Researcher: The target is a peptidyl-prolyl cis-trans isomerase, an enzyme that speeds rotation about peptide bonds preceding proline.

Its sequence is: MTRQPGMYATFETTEGTIVCRLFDKEAPKTVANFVDLAEGKREWKHPATGKKSNDRLYDGTIFHRVIPDFMLQGGDPQGTGTGGPGYQFEDETKGSPHKFDKPGKLAMANAGPNTNGSQFFITVVPTDWLTGKHTIFGEVVEGQDVVNKITKVPRARNDRPNKDVVLKKVTIEKA

The starting minibinder, 65 residues long, is: SFRERIKELRREYLEEIRRRGGNPSDEEAQRIFKEVLERVGDISFSRLAEPFKVLRDVVRRVRSE

This is the structural model for those sequences.
């Protein structure tokens, strides 16, 4: 089978592989940020050291929060949920046709309006009450079972996996 | 405060589900949750998990009654 034309992100994790189609037309700033951070093509500031970096931000990060029947969350270079790339940017929710009406939405975590950084989440159920509050910038096309499995690993009361689930590498491809 | 807003969300959501008969489908539960969130007002999403836990816990409660 061949993929539809478009931009794709492959997440290689310690629990398996997830592939998402990216919505570069509907969320162009968000997709550009994600892709550039993934490929080491955008300078960012490490929250723990304050040092600027051009490293591939997502490689070697963890899913620091996983919640069964909801989502997995990652993309923090600090691995705590409080970090990001040292900058924030605007939401891309106005005029978007995308909704949290199905599982497998790839979306930006935030701290309120227009506070997107590097953190993201992937859903395992519909969460339509989030529609309009988080930029949806992609959807799972392969590996939803891997997403579901990650959300169910043993975890602490703060939803952190007891054993780290590592996002080893993010690869960007055009089809 | 965020904790006070979450307590208000929980109370309002439970009351609304009960007003509507107390046994929603999953789709109905989410639709009602969205309506209650809009009524209660903007709740910070810095703690993404907390609104979800309200939804989950209230639905579990009414289904066990």
């Amino acid at each position: 089978m061949t993929r539809q034309p478009g931009m794709y992100a492959t997440f290689e994790t310690t629990e398996g592989t997830i592939v998402c189609r990216l919505f570069d037309k509907e969320a162009p700033k968000t997709v550009a940020n994600f892709v550039d951070l993934a490929e080491g093509k955008r300078e960012w500031k490490h929250p723990a050291t304050g040092k600027k970096s051009n490293d591939r931000l997502y490689d070697g990060t963890i899913f620091h929060r996983v919640i069964p029947d909801f989502m997995l969350q990652g993309g923090d270079p600090q691995g705590t949920g409080t970090g990001g790339p040292g900058y924030q940017f605007e939401d891309e929710t106005k005029g978007s046709p995308h909704k949290f009406d199905k599982p497998g939405k790839l979306a930006m975590a935030n701290a309120g309006p227009n506070t997107n950084g590097s953190q993201f989440f992937i859903t395992v159920v519909p969460t339509d009450w989030l529609t309009g509050k988080h930029t949806i910038f992609g959807e799972v096309v392969e590996g939803q079972d891997v997403v579901n499995k990650i959300t169910k690993v043993p975890r602490a009361r703060n939803d952190r996996p007891n054993k780290d689930v590592v996002l080893k590498k993010v690869t960007i491809e055009k089809a | 405060s965020f904790r006070e807003r979450i307590k208000e969300l929980r109370r309002e959501y439970l009351e609304e589900i009960r007003r509507r008969g107390g046994n929603p489908s999953d789709e109905e539960a989410q639709r009602i949750f969205k309506e209650v969130l809009e009524r209660v007002g903007d709740i910070s999403f810095s703690r993404l998990a907390e609104p979800f836990k309200v939804l989950r816990d209230v639905v579990r409660r009414v289904r066990s009654e």

What is the site like?

Modeller: The target offers a hydrophobic patch of I67, F70, M71, F121, W129 and L130, bordered by charged R65, D69, D128, K133 and D159. The binder meets it with its second and third helices. All structures and binding effects here are computed, not measured.

Researcher: After A49Q, how well does this binder bind?

Modeller: Probably far less well. The binder's A49, in helix 3, only grazes the target's R65, I67, F70 and D159. With glutamine, no reliable complex is predicted, perhaps because the longer polar side chain is hard to accommodate there.

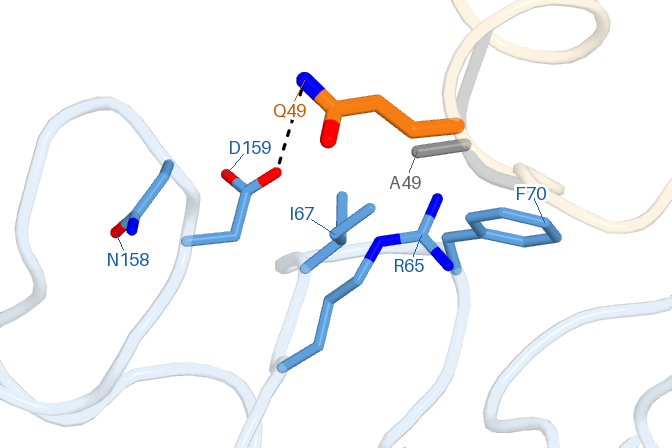
A49Q near the target's R65, I67, F70 and D159, with the old side chain gray, the new one orange and target residues blue. Dashes in these pictures mark polar contacts in a single prediction; only those that persist from model to model count as bonds in the text.

Researcher: Could F33L+R47L cost the binder some of its grip?

Modeller: Yes, the predicted grip loosens greatly. F33, in helix 2, rests against the target's W129, while R47, in helix 3, just brushes its R65. The mutant has no dependable pose. Losing the aromatic ring may matter, but the two mutations cannot be separated.

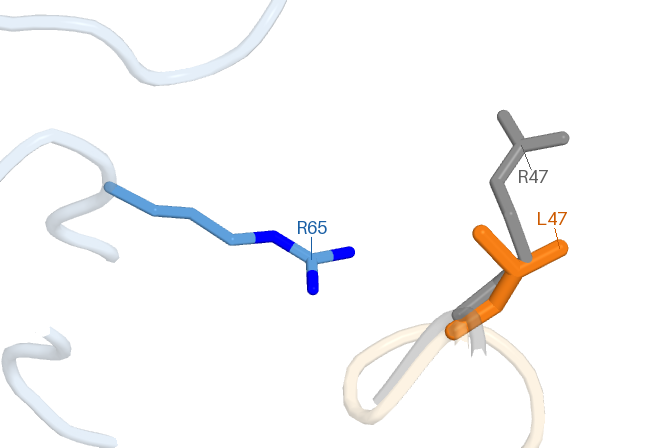
R47L beside the target's R65.

Researcher: Does K34F+P51L disrupt association with the target?

Modeller: Yes, severely, in the prediction. K34 forms a salt bridge with the target's D128, and both K34 and P51 touch its W129. Phenylalanine cannot keep that bridge, and leucine adds bulk. Either could explain why the binder's placement becomes uncertain.

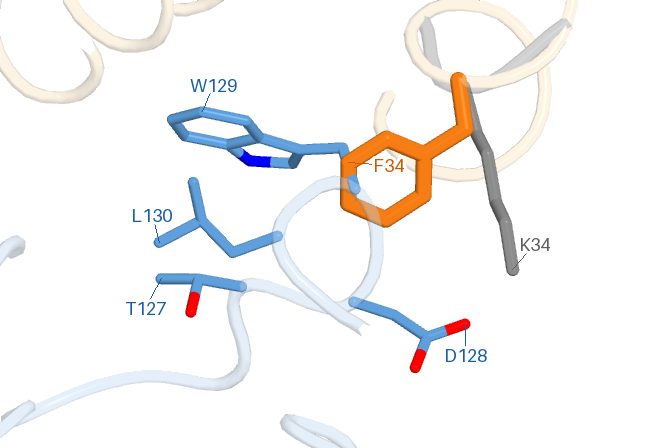
K34F laid onto the parent's pose, near the target's D128, W129 and L130.

Researcher: Describe the change in predicted affinity from Q30M.

Modeller: It falls steeply. Q30, in helix 2, hydrogen-bonds to the target's backbone at P126 and D128. Methionine lacks the amide for this, which may be why no convincing complex emerges.

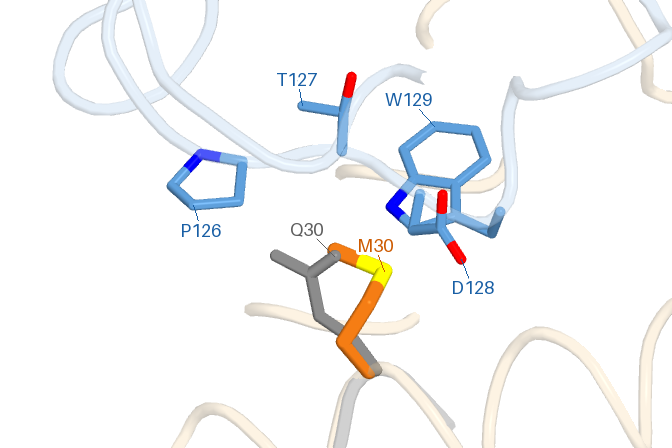
Q30M laid onto the parent's pose, near the target's P126, D128 and W129.

Researcher: How well does the F52Q mutant bind?

Modeller: Probably much less well. F52, in helix 3, lies against the target's I67, D69, F70 and W129. That largely hydrophobic surface seems to need the ring, and glutamine leaves the pose unresolved.

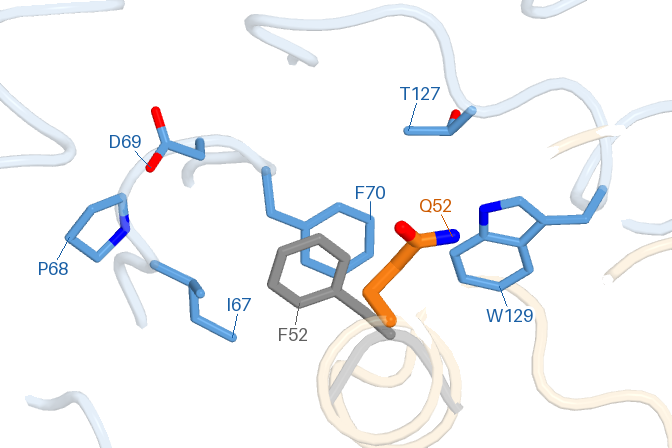
F52Q laid onto the parent's pose, near the target's I67, D69, F70 and W129.

Researcher: Could L48K+L55A weaken the grip?

Modeller: Yes, it is predicted to loosen sharply, with no trustworthy pose. L48 nestles among the target's F70, M71, F121, L130 and H134, and L55 touches its W129. Burying a charge and trimming a hydrophobic contact could both be costly.

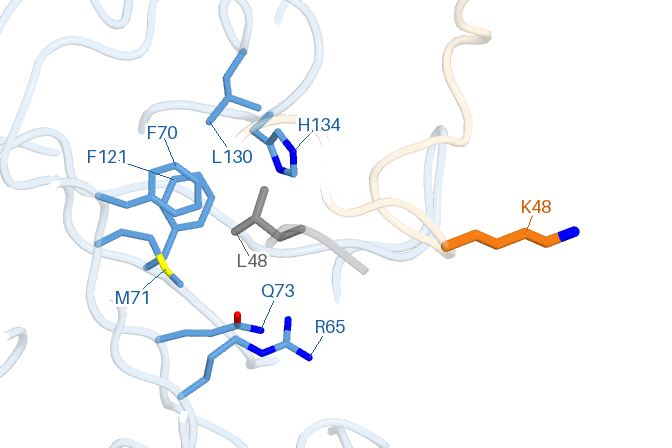
L48K laid onto the parent's pose, among the target's F70, M71, F121, L130 and H134.

Researcher: Does A49L+F52Y disrupt association?

Modeller: Yes, modelled association suffers badly, and the binder finds no clear position. Leucine adds bulk near the target's R65 and I67, while tyrosine adds a hydroxyl to the ring against its F70 and W129. Crowding is plausible at either place.

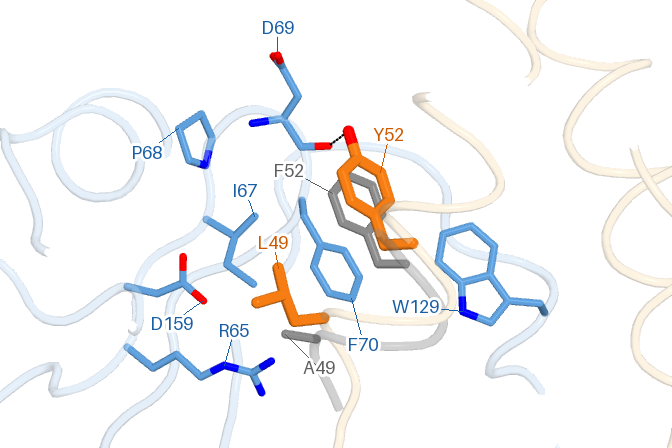
A49L+F52Y near the target's R65, I67, F70 and W129.

Researcher: What does F45P do to predicted affinity?

Modeller: It drops a long way. F45, early in helix 3, contacts the target's L130, K133 and H134. Proline removes the ring and constrains the backbone, and either may account for the lack of a credible pose.

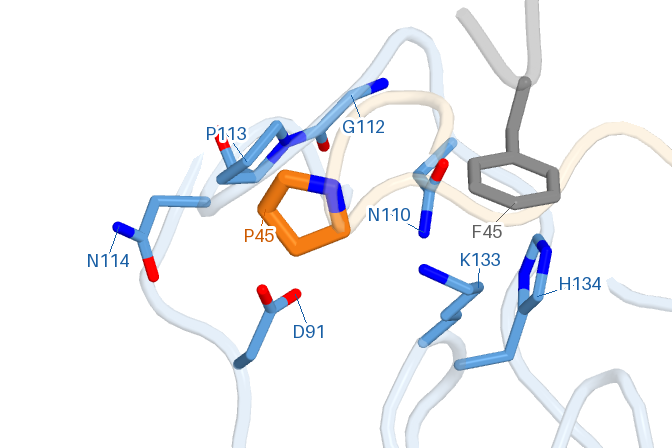
F45P laid onto the parent's pose, near the target's N110, K133 and H134.

Researcher: After Q30E+L55M, how well does it bind?

Modeller: Probably far less well, with no settled arrangement. Glutamate cannot donate hydrogen bonds to the target's backbone as Q30 can, and brings negative charge near its D128. Methionine also alters the contact with the target's W129, so the cause stays open.

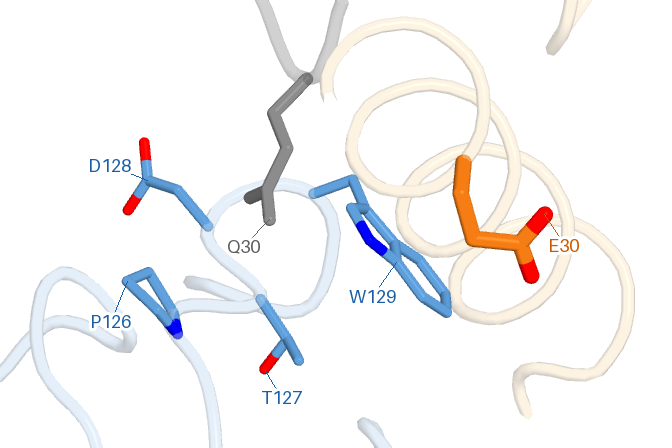
Q30E laid onto the parent's pose, near the target's P126, D128 and W129.

Researcher: Could A49G+L55I cost it some grip?

Modeller: Yes, a great deal in the prediction, which yields no reliable complex. Glycine removes A49's light contacts and tends to destabilize helices, while isoleucine changes the shape facing the target's W129. Either might be responsible.

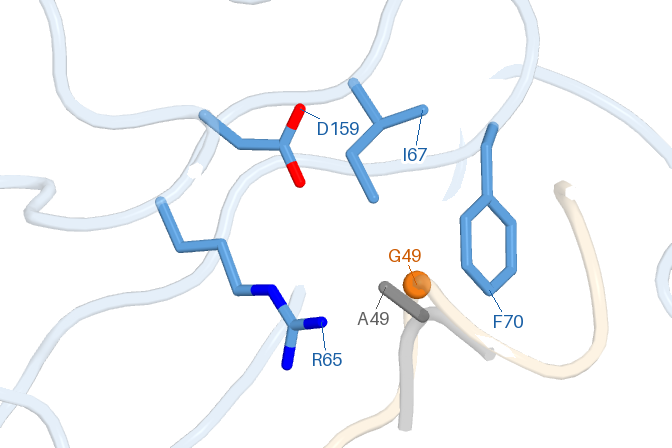
A49G near the target's R65, I67, F70 and D159.

Researcher: Is association disrupted by Q30M+L48I?

Modeller: Yes, heavily, as modelled, and the pose is again uncertain. Q30M alone already does this, so the mutant says little about how isoleucine fits against the target's F70, M71 and F121.

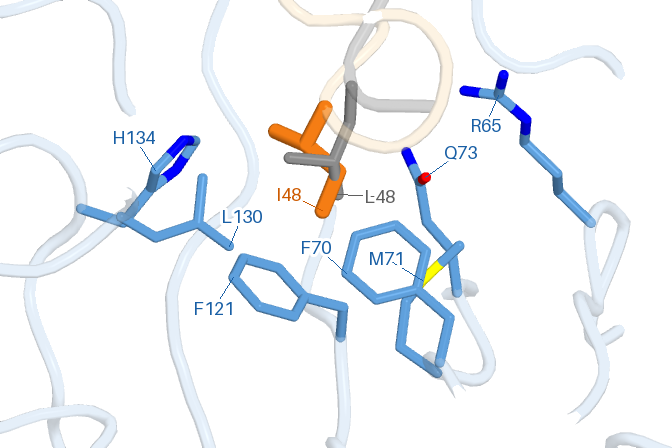
L48I among the target's F70, M71, F121 and L130.

Researcher: Describe the change in predicted affinity from K34R+F52R.

Modeller: It falls sharply, with no dependable placement. R34 could in principle still pair with the target's D128, whereas R52 puts a charge where a ring meets its I67, F70 and W129. The latter seems the likelier cause, though it is not isolated.

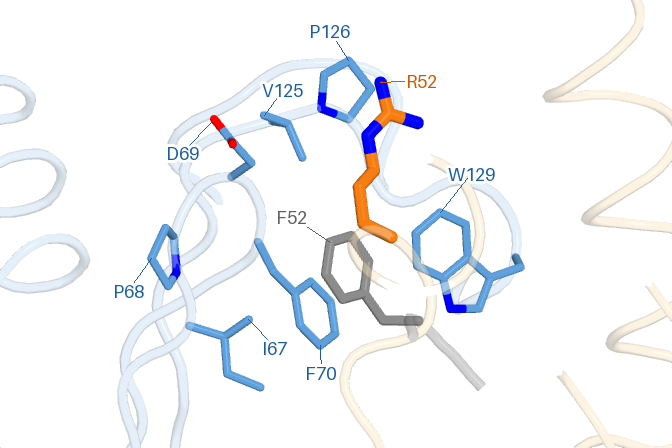
F52R near the target's I67, D69, F70 and W129.

Researcher: How well does F45T+F52M bind?

Modeller: Probably much less well, and no clear complex forms. The binder loses the rings that meet the target's L130 and H134 on one side, and its F70 and W129 on the other. Threonine and methionine may fill those spaces poorly.

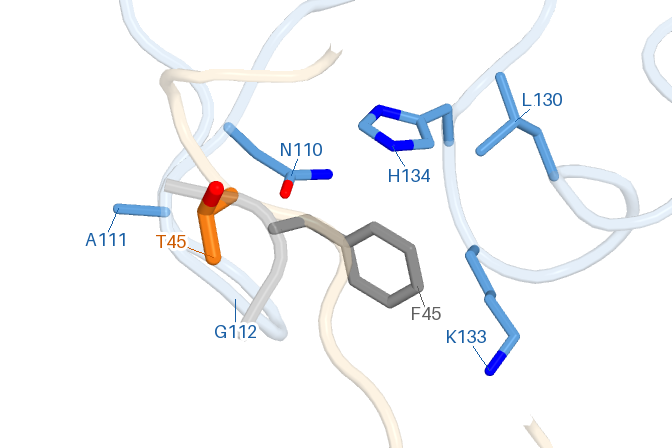
F45T near the target's L130, K133 and H134.

Researcher: Could P51V loosen the grip?

Modeller: No, the predicted grip tightens greatly, and this mutant becomes the parent sequence. P51 touches the target's W129, yet V51 has no lasting target contact, so contacts do not explain the gain. Replacing proline restores a backbone NH and may steady helix 3. That cannot be a guarantee, given the earlier loss when P51L came with K34F.

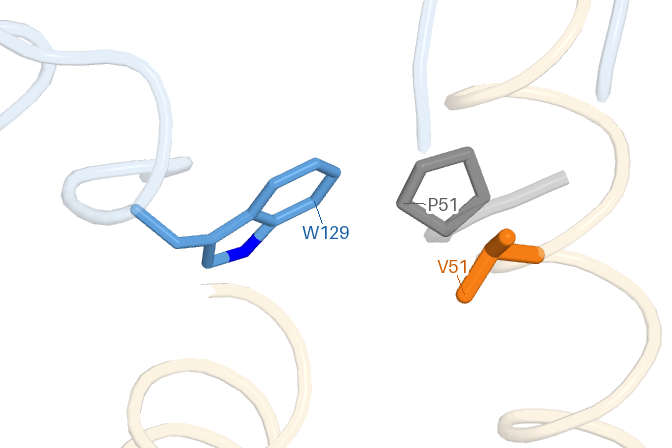
P51V beside the target's W129.

Researcher: Does F33Y+F45W disrupt association?

Modeller: Yes, it is predicted to be far weaker than with the new parent sequence. Y33 keeps F33's contact with the target's W129, but W45 meets its K133 where F45 meets L130. The larger ring may fit poorly, though the tyrosine could contribute too.

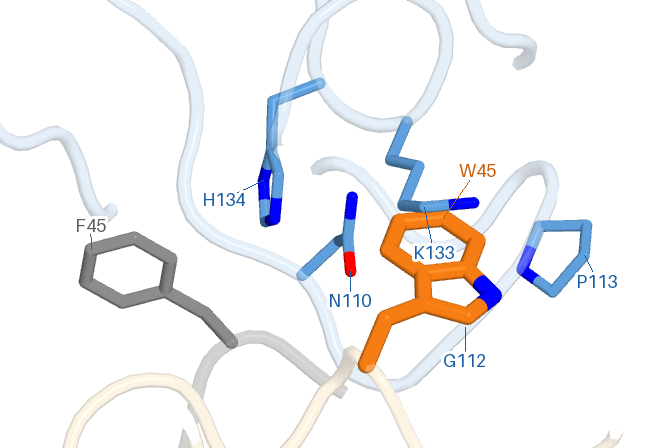
F45W, with the old binder laid onto the new pose, near the target's P113, K133 and H134.

Researcher: What happens to predicted affinity with S46D?

Modeller: It holds about steady, so the parent sequence stays. S46, in helix 3, has no persistent target contact in this parent. D46 gains a salt bridge and backbone hydrogen bond with the target's R65, and hydrogen-bonds to its Q73. The binder's K53 also reaches the target's backbone at R157. The cost of stripping water from these polar groups may offset the new bonds.

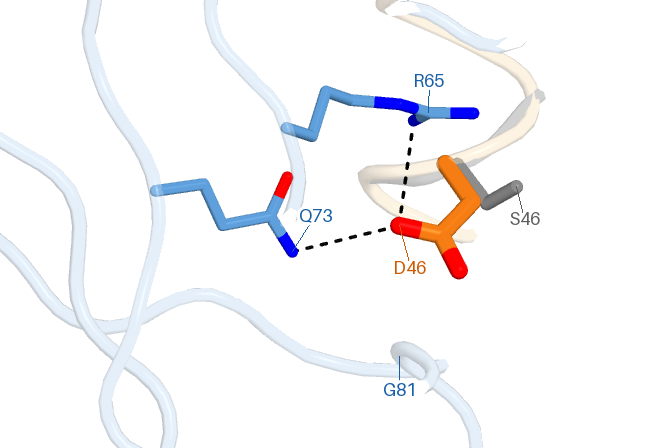
S46D near the target's R65, Q73 and G81.

Researcher: After L37V+S46D, how well does it bind?

Modeller: Probably better, and this becomes the parent sequence, retaining P51V. In helix 2, L37 touches the target's W129, and V37 touches both W129 and K133. D46 again bonds with the target's R65 and Q73. The binder's E50 gains a salt bridge to R65, although its K53 comes near that like charge. Since S46D alone changes little, the smaller valine seems to matter, by itself or together with the aspartate.

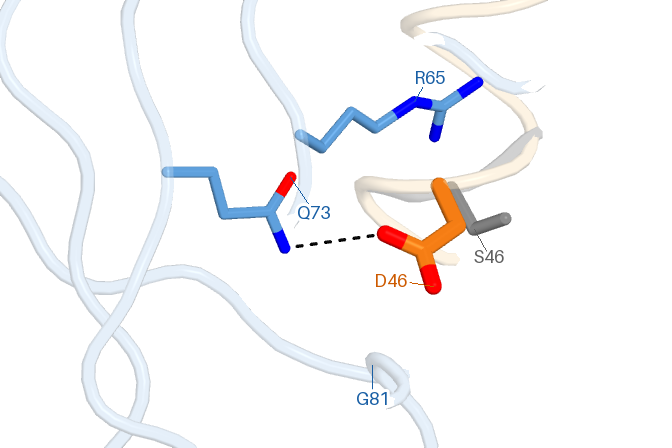
S46D in the L37V+S46D mutant, near the target's R65, Q73 and G81.

Researcher: Could F45L+F52D cost it some grip?

Modeller: Yes, the modelled grip loosens drastically, leaving no trustworthy pose. F45 now sits among the target's F70, M71, Q73, A109, F121 and H134, with a backbone hydrogen bond to its N110. Leucine may underfill that pocket, while D52 puts a charge against the target's hydrophobic I67, F70 and W129.

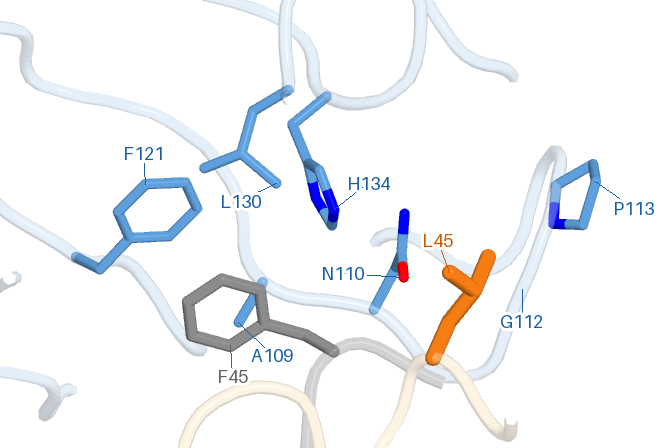
F45L laid onto the parent's pose, near the target's A109, F121 and H134.

Researcher: Does F45H disrupt association?

Modeller: Yes, predicted association weakens and the pose shifts. H45 hydrogen-bonds to the target's N110 and lies against its G112, P113 and K133, outside the pocket F45 fills. The binder's K34 gains a salt bridge to the target's D128, and D46 touches A111, but V37 loses W129 and K133, and D42 loses P113. Histidine is probably too polar for the pocket.

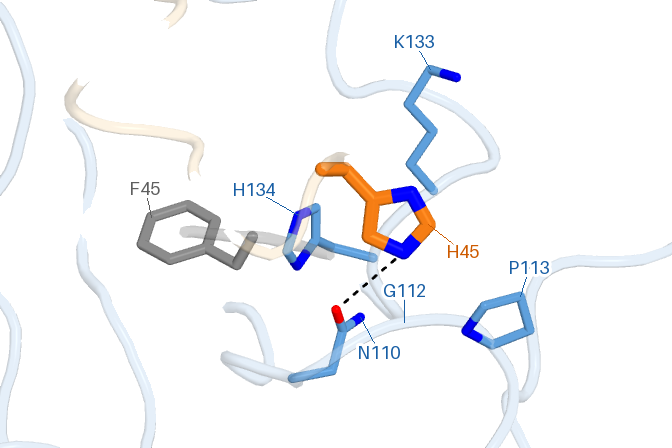
F45H, with the old binder laid onto the new pose, near the target's N110, P113 and K133.

Researcher: Which design is best overall?

Modeller: The one carrying L37V+S46D+P51V. It is predicted to bind far better than the start, with a confidently modelled interface.

Its sequence is: SFRERIKELRREYLEEIRRRGGNPSDEEAQRIFKEVVERVGDISFDRLAEVFKVLRDVVRRVRSE

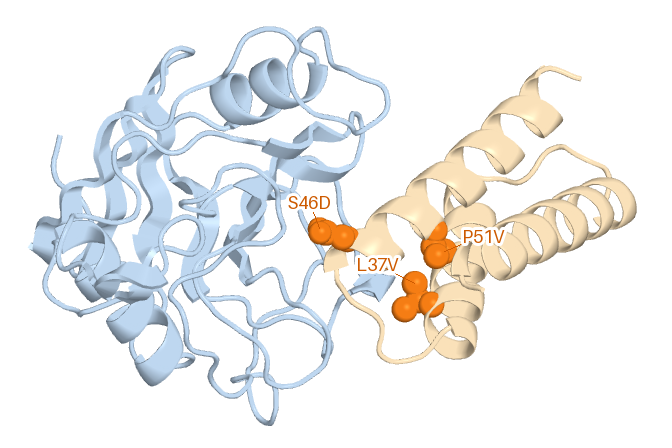
The final complex, with the target pale blue, the binder pale orange and side chains that differ from the start as orange spheres.

Researcher: What does this target want from a binder?

Modeller: The predictions favor phenylalanine at binder position 45, in the pocket by the target's F70, M71 and F121, and at 52, against its I67, F70 and W129. That tryptophan also takes the binder's F33, a compact V37 and a hydrogen bond from Q30. Valine is strongly favored over proline at 51, despite making no steady contact.

Around this core, the modelled charges are mostly complementary. The binder's D46 and E50 pair with the target's R65, D42 with K133, K53 with D159, and R60 with D69. An added salt bridge need not raise predicted affinity, however.

The predictions argue against polar residues or proline in place of the rings at 45 and 52, and, on the starting design, against methionine at 30 and glutamine at 49. Mutations at 33, 34, 47, 48 and 55 appear only in pairs, so their individual tolerance remains uncertain.